The target is dihydroorotate dehydrogenase, or possibly a single domain of it. The site spans a stretch of strands and loops, together with neighbouring helices.

Target sequence: MSTPELIYKIATEAAFTPARHADSFAGMPIDANDGYMHFSTAEQLSETLRLHFAGQADLVLLAVRTADIAADLVWEASRGGALFPHLYDRPLPASAIAWEAPLSVAADGSCTLPEAVR

Starting design, a 93-residue minibinder: GEAEESERNLALLQALSPEQRERLYEKQSYLRHRMKEYARKGLLEEIYELFMEIYRASPPEEKVLLRAFLRRFLRAVAAGKYGPGEYYSDYYQ

Backbone model:
């Protein structure tokens, strides 16, 4: 597989709001706990949202340019043998965020993704 | 450099089957969980001993990837990532 142009971070609005006025986003509590920032590819988003974000309405989806973080981006095997992108050793630079969009996940785990997700 | 290492390690991962990658993931999850407990207590020798036990028993195709995993884990410890606020991996939640 070639490296995708965009990968995606799911955040709460509350956590991301301060980062809109800063140079970087430090990530979510799970990222601090695990020691690296978690991302998803476009194909991984629906399952991640269903498994971990069901019923949450105050989310934001961040599209991130892989080229802007390539030096610190690491792909690692996860559940099912799928490869997930992880960012080690630094917060996400604001300049790497291509776009953001509001996101909510229904109680059953379903979510309509923005059309720009590809 | 790190960029070249990352490209090589991705290629190694892609050469594994999904089943092989899942077994590696389970192994790494177990190691991460246990090694975080040791790191929180400052027990670095125990981290090494646990890692080597698993590493020696691992197939050759996993060994480069396991060494990279340990290096990244130890960098996170040195940066203070595994402090007193206990974490949970998906494997143990």
């Amino acid at each position: 597989m070639s490296t995708p142009e965009l990968i995606y971070k799911i955040a709460t609005e509350a956590a991301f709001t301060p980062a809109r006025h800063a140079d970087s986003f430090a990530g979510m509590p799970i990222d601090a706990n695990d020691g690296y920032m978690h991302f998803s590819t476009a194909e991984q988003l629906s399952e991640t949202l269903r498994l971990h974000f069901a019923g949450q309405a105050d989310l934001v989806l961040l599209a991130v340019r892989t080229a802007d973080i390539a030096a610190d981006l690491v792909w690692e095997a996860s559940r099912g043998g799928a490869l997930f992108p992880h960012l080690y050793d630094r917060p996400l630079p604001a300049s790497a965020i291509a776009w953001e969009a509001p996101l909510s996940v229904a109680a059953d785990g379903s979510c309509t993704l923005p059309e720009a997700v590809r | 450099g790190e960029a070249e290492e990352s490209e090589r390690n991705l290629a190694l991962l892609q050469a594994l089957s999904p089943e092989q990658r899942e077994r590696l993931y389970e192994k790494q999850s177990y190691l991460r969980h246990r090694m975080k407990e040791y790191a929180r207590k400052g027990l670095l020798e125990e981290i090494y001993e646990l890692f080597m036990e698993i590493y020696r028993a691992s197939p050759p195709e996993e060994k480069v990837l396991l060494r990279a995993f340990l290096r990244r884990f130890l960098r996170a410890v040195a940066a203070g990532k595994y402090g007193p606020g206990e974490y949970y991996s998906d494997y143990y939640q």

At the start, the binder's first two helices lie against the target segment from Trp75 to Leu83. Binder Arg72 and Arg75 pair with target Glu76 and Asp89, while binder Lys36 and Tyr82 reach a patch around target Asn33 and Asp34. All structures and binding changes here are computer predictions, not laboratory measurements. Each candidate is made from, and compared with, the best design so far, called the template.

## Candidate 1: positions 5 and 25

Glu5Ala with Tyr25Val is predicted to be deleterious. Binder Glu5 has no lasting contact, whereas Tyr25, in helix 2, rests on target Ala77, Ser78 and Arg79. The candidate cannot be placed reliably on the target. Valine's branched beta carbon may suit the helix poorly, though neither replacement is tested alone.

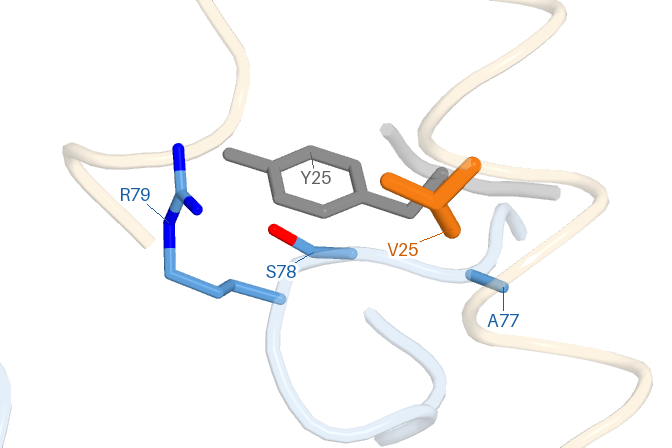
Tyr25Val beside target Ala77, Ser78 and Arg79, with the old side chain gray, the new one orange and target residues blue. Throughout, dashed lines are the polar contacts of just the one model drawn; the description keeps to bonds found in a majority of the models.

## Candidate 2: position 87

Tyr87Thr is predicted to be neutral, and the template stays. Either side chain in this binder loop only grazes target Asn33, so the aromatic ring appears to add little at this stage.

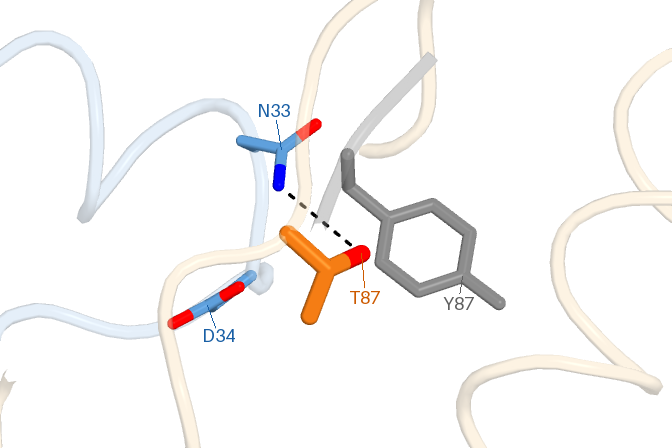
Tyr87Thr near target Asn33 and Asp34.

## Candidate 3: position 25

Tyr25Asp gives a poorer predicted binder. Where tyrosine lay against target Ala77, Ser78 and Arg79, no dependable arrangement emerges, despite the prospect of pairing with that arginine. Aspartate is a weak helix former and costly to shield from water, and either property could be responsible.

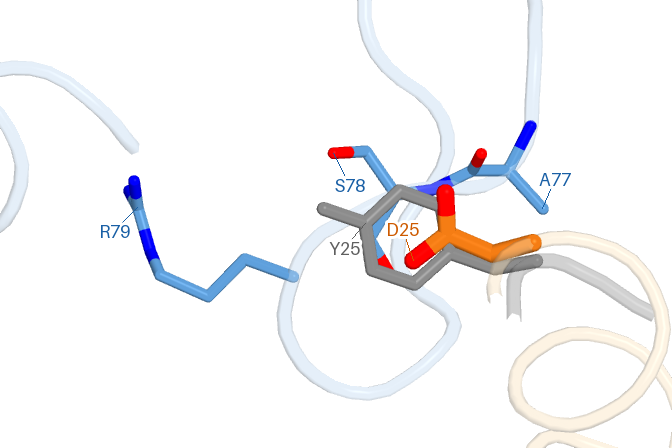
Tyr25Asp with target Ala77, Ser78 and Arg79.

## Candidate 4: positions 18 and 93

Pro18Leu with Gln93Asp is expected to enhance affinity, and both enter the template. The binder's terminal Gln93 has no settled partner, but Asp93 hydrogen-bonds to target Ser78 and lies against target Phe84. Binder position 18 only brushes target Gly80 and Gly81 with either residue, and binder Glu22 loses its hydrogen bond to the Gly80 backbone. Anchoring the tail is a plausible source of the gain, although an effect of leucine on helix 2 cannot be excluded.

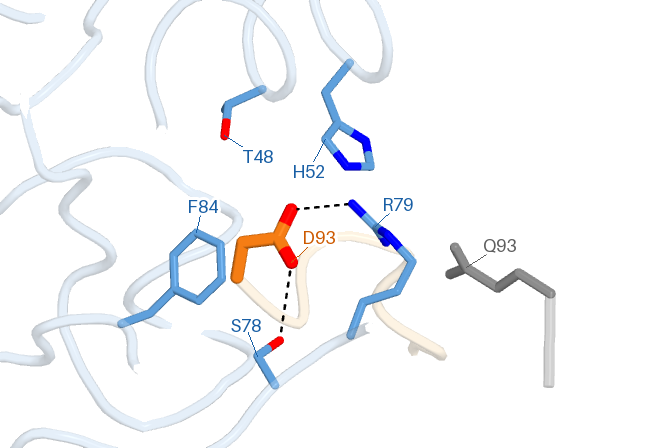
Gln93Asp among target Thr48, Ser78, Arg79 and Phe84, with the old binder laid onto the new pose.

## Candidate 5: position 21

With Arg21Ile, the design is far less likely to bind, by the model. Binder Arg21 stretches across target Ala77, Gly81 and Leu83 and hydrogen-bonds to the Gly81 backbone. The isoleucine version has no trustworthy placement. Its bulk branches right beside the backbone, which may fit badly where helix 2 meets the target.

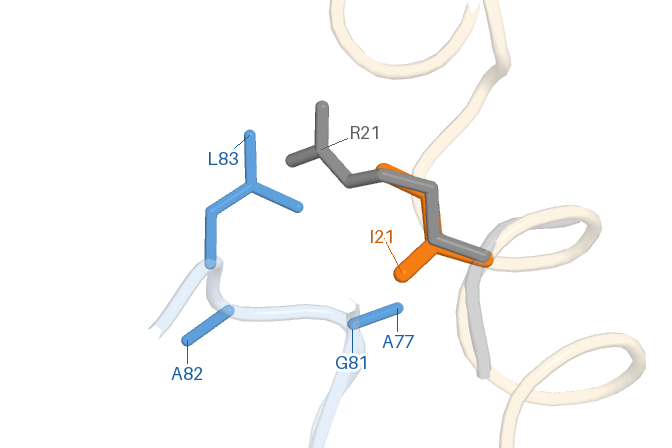
Arg21Ile laid onto the earlier design's pose, beside target Ala77, Gly81 and Leu83.

## Candidate 6: position 10

Leu10Ile is predicted to be strongly deleterious. Binder Leu10, in helix 1, sits against target Trp75, and after the replacement the complex becomes uncertain. Since the two side chains match in size and are both hydrophobic, shape is the likely issue: leucine branches farther out and may meet the indole ring more easily.

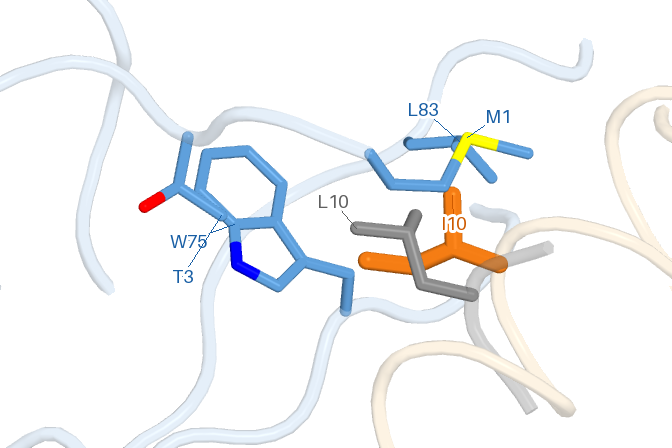
Leu10Ile near target Met1, Trp75 and Leu83.

## Candidate 7: position 82

Tyr82Phe yields a better predicted binder and is carried forward. The binder's loop tyrosine contacts target Asp34 and Gly35 and hydrogen-bonds to the Asp34 backbone. Phenylalanine gives up that bond but extends the packing to target Asn33. Elsewhere, binder Arg32 now bonds to the Asp34 backbone, and binder Tyr92 and Asp93 meet target Thr48 and Arg79, respectively. Removing the hydroxyl may let the ring settle while another donor takes over its role.

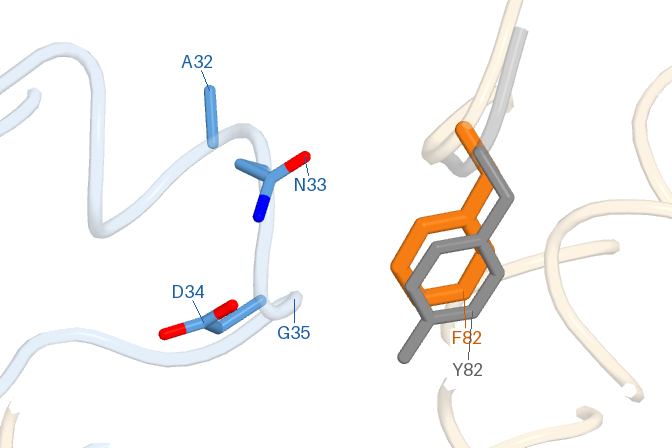
Tyr82Phe beside target Asn33, Asp34 and Gly35.

## Candidate 8: positions 18 and 90

Leu18Ile with Asp90Glu leaves predicted binding about the same, so neither is kept. Binder residue 18 still rests on target Gly81, and either acid at binder position 90 only skims target His52. Binder Lys81 gains contact with target Gly35 as binder Tyr25 loses target Arg79, shifts that may offset each other.

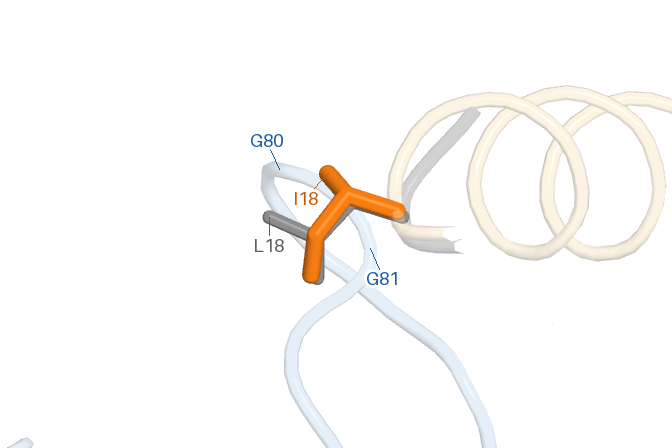
Leu18Ile next to target Gly80 and Gly81.

## Candidate 9: position 75

Arg75Leu is expected to reduce affinity. The arginine in binder helix 4 forms a salt bridge with target Asp89, which leucine scarcely reaches. A hydrocarbon side chain offers a carboxylate neither charge nor hydrogen bonds, so the lost pairing probably explains the decline.

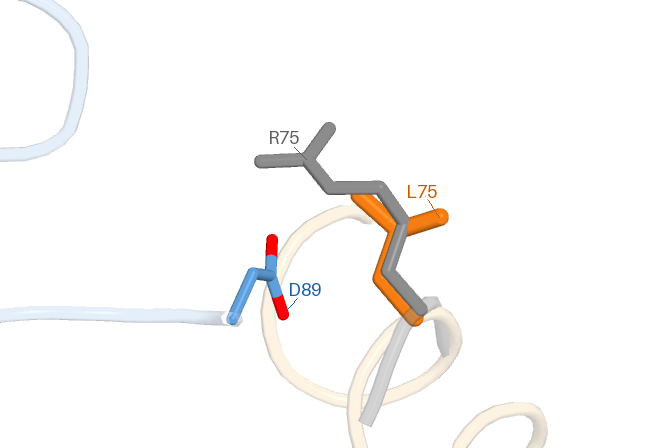
Arg75Leu opposite target Asp89.

## Candidate 10: positions 14 and 72

Gln14Met with Arg72Lys makes a much poorer predicted binder, with no convincing docked structure. In the template, binder Gln14 hydrogen-bonds to the backbone of target Met1, while binder Arg72 lies on target Val74 and Tyr88 and pairs with target Glu76. Methionine lacks the amide, and lysine keeps the charge without the flat guanidinium group. Either loss, or both, could matter.

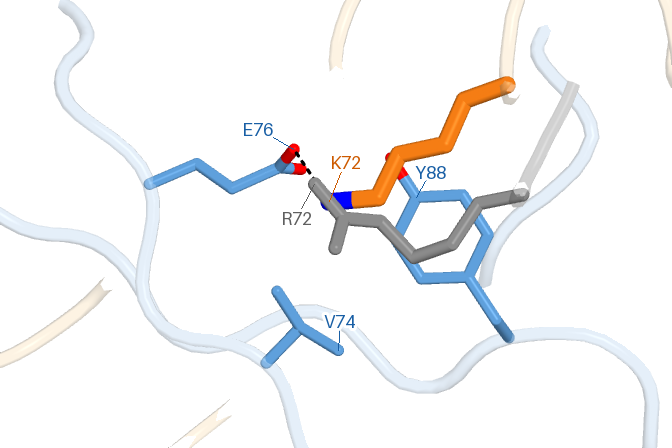
Arg72Lys among target Val74, Glu76 and Tyr88.

## Candidate 11: position 6

Ser6Asn is predicted to be beneficial and joins the template. Serine in binder helix 1 makes only glancing contact with target Leu73, whereas asparagine hydrogen-bonds to the backbone of target Ala71. The longer polar side chain seems to bridge a gap and secure the start of the helix.

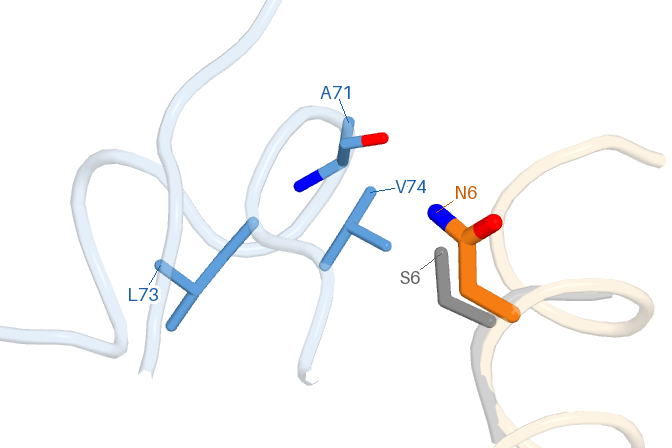
Ser6Asn near target Ala71, Leu73 and Val74.

## Candidate 12: position 7

Glu7Ala is expected to leave affinity essentially unchanged and is not adopted. Neither residue at this helix 1 position engages the target consistently, which fits the lack of effect.

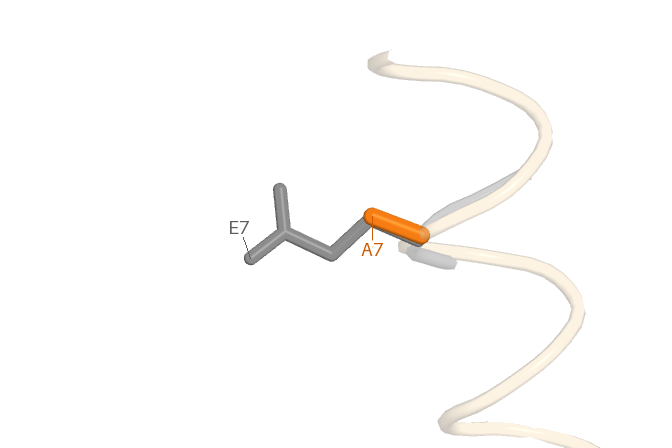
Glu7Ala, with no target residue close enough to draw.

## Candidate 13: position 18

After Leu18Thr, the design is about as likely to bind, by the model, and leucine stays. Packing on target Gly81 fades to a light touch on Gly80 and Gly81, and binder Tyr92 loses contact with target Thr48. Neither contact appears decisive.

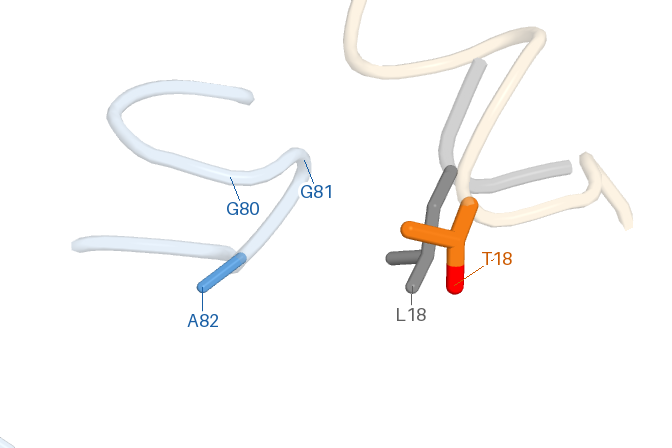
Leu18Thr beside target Gly80, Gly81 and Ala82.

## Candidate 14: positions 2 and 10

Glu2Ile with Leu10Val is expected to reduce affinity sharply. Binder Glu2 sits near the like charge of target Asp89, while isoleucine just brushes target Ala71. Binder Val10 still meets target Trp75 and adds target Met1, and binder Asn6 gains a bond to the target Leu73 backbone. However, binder Arg21 loses target Leu83, and binder Asp93 loses its bond to the target Arg79 backbone. These mixed changes do not readily explain so large a drop. The Leu10Ile result casts suspicion on beta branching, but valine is not tested alone.

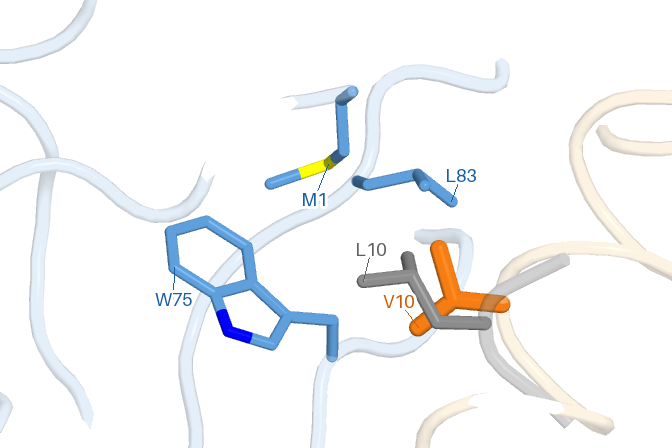
Leu10Val with target Met1, Trp75 and Leu83.

## Candidate 15: positions 25 and 36

Tyr25Trp with Lys36Asn is predicted to be deleterious. Tryptophan keeps tyrosine's contacts with target Ala77 and Ser78, adding packing on Arg79 and a hydrogen bond to Ser78. Binder Lys36 hydrogen-bonds to the backbone and side chain of target Asn33, which the shorter asparagine hardly reaches. Binder Gln14 also loses its packing on target Met1. Losing lysine's reach may outweigh the new contacts, or the larger ring may carry its own cost.

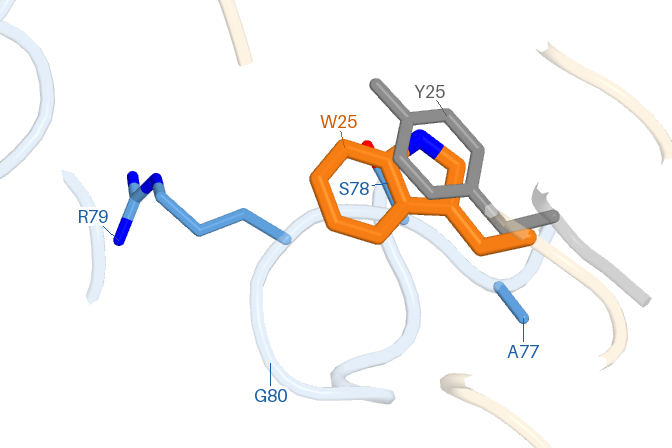
Tyr25Trp alongside target Ala77, Ser78, Arg79 and Gly80.

## Candidate 16: positions 36 and 92

Lys36Gly with Tyr92Pro produces a poorer predicted binder. Glycine abandons the bonds to target Asn33 and may loosen helix 2. Proline retains tyrosine's contacts with target Ile30, His38, His52 and Phe53, but not Thr48. Binder Tyr91 and Asp93 gain hydrogen bonds to target His38, while binder Gln14, Phe82 and Asp93 lose interactions with target Met1, Gly35 and Arg79, respectively. Removal of Lys36 is shared with the previous candidate, which suggests a role for it without isolating one.

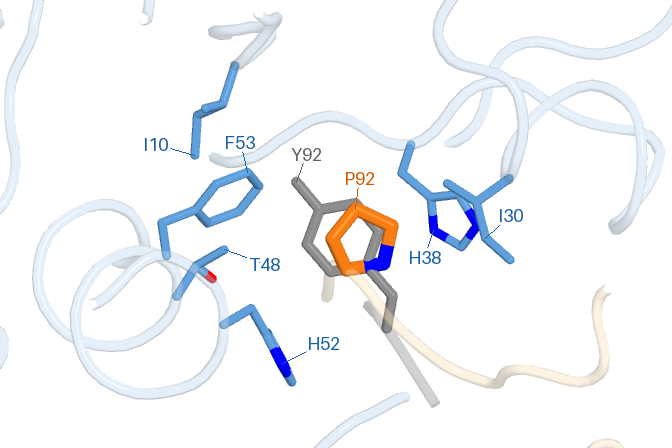
Tyr92Pro among target Ile30, His38, Thr48, His52 and Phe53.

## Candidate 17: positions 25 and 86

Tyr25Ala with Glu86Thr is more likely to bind, by the model, and becomes the template. Alanine still contacts target Ala77 and Ser78, so the ring seems dispensable. Unlike valine or aspartate, it also strongly favors a helix. Binder Thr86 lightly touches target Asn33, where glutamate had no stable contact.

Around them, binder Lys36 gains packing on target Asn33, the backbone of binder Tyr87 bonds to that same residue, and binder Tyr91 meets target Ile30. Binder Tyr92 leaves target Ile30 and His38, and binder Gln14 loses packing on target Met1. The gain may come from this resettling of the loop and cannot be assigned to either replacement.

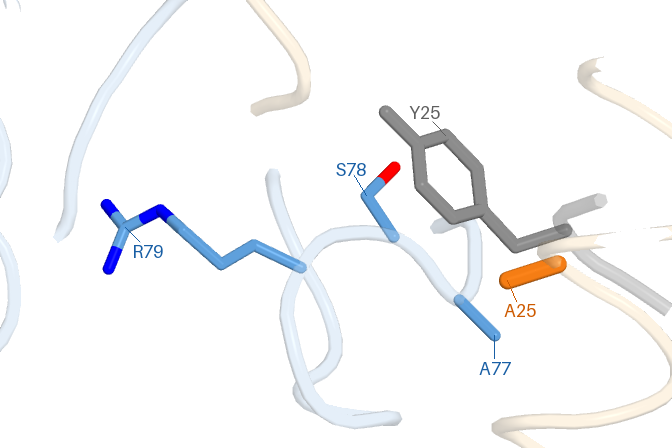
Tyr25Ala beside target Ala77, Ser78 and Arg79.

## Candidate 18: position 7

Glu7Ala, made on the updated template, is predicted to be neutral and is left out. The position still has no persistent target contact with either side chain.

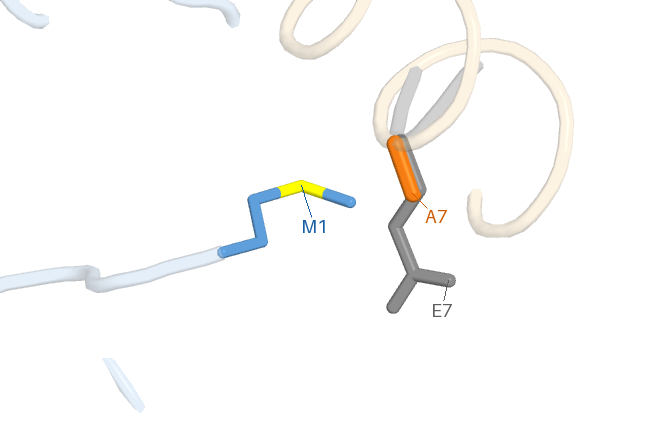
Glu7Ala with target Met1.

## Candidate 19: position 21

Arg21Leu gives a comparable predicted binder, so the template keeps arginine. Leucine holds the contacts with target Ala77 and Gly81 but loses target Leu83 and the Gly81 backbone bond. Binder Arg32 gains a salt bridge with target Glu76, which may compensate. The contrast with isoleucine suggests that shape matters more than charge here, although the templates differ.

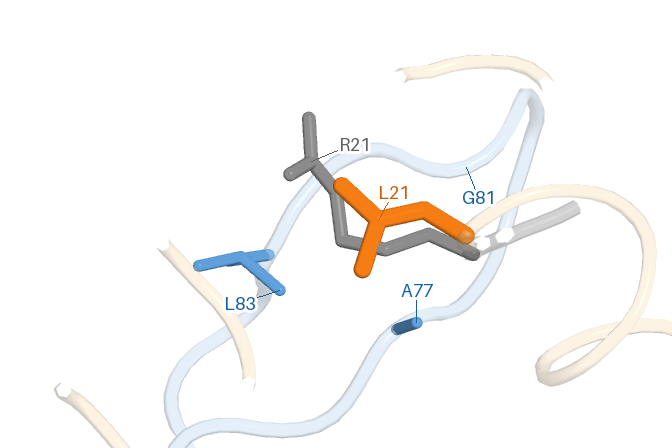
Arg21Leu near target Ala77, Gly81 and Leu83.

## The resulting design

The best design is candidate 17, which carries Ser6Asn, Pro18Leu, Tyr25Ala, Tyr82Phe, Glu86Thr and Gln93Asp. It is a far better predicted binder than the starting design, and its interface is modelled with confidence.

Final sequence: GEAEENERNLALLQALSLEQRERLAEKQSYLRHRMKEYARKGLLEEIYELFMEIYRASPPEEKVLLRAFLRRFLRAVAAGKFGPGTYYSDYYD

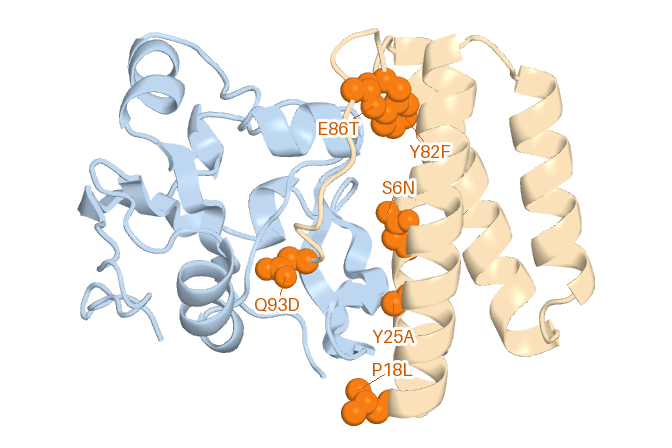
The whole final complex, with the target pale blue, the binder pale orange and side chains that differ from the start as orange spheres.

Along the target segment from Trp75 to Leu83, the predictions favor side chains that suit a helix: leucine at binder position 10 against Trp75, arginine or leucine at 21 over Ala77 and Gly81, and alanine, which suffices, at 25 beside Ser78. Every candidate with a beta-branched residue at one of these positions is a poorer predicted binder, as is the one with aspartate at 25.

Around that segment, they favor polar side chains with enough reach, notably binder Asn6, which meets the target backbone when introduced, and Arg75, which pairs with target Asp89. Binder Gln14 at target Met1, Lys36 at target Asn33 and Asp34, and Arg72 on target Val74 and Tyr88 also seem worth keeping, though that evidence comes from paired replacements.

In the binder's last loop, the predictions favor phenylalanine at 82 against target Asn33 to Gly35. They also support, from a paired replacement, an acidic residue at 93, which ends up hydrogen-bonded to target Thr48 and salt-bridged to target Arg79. Nearby, the ring of binder Tyr91 covers target Ile30, His38, His52 and Phe53, although it is never varied. Binder positions 7, 18 and 90 appear tolerant. The changes to avoid, by these predictions, are beta branching at 10, 21 or 25, shortening Lys36 and removing the charge at 75.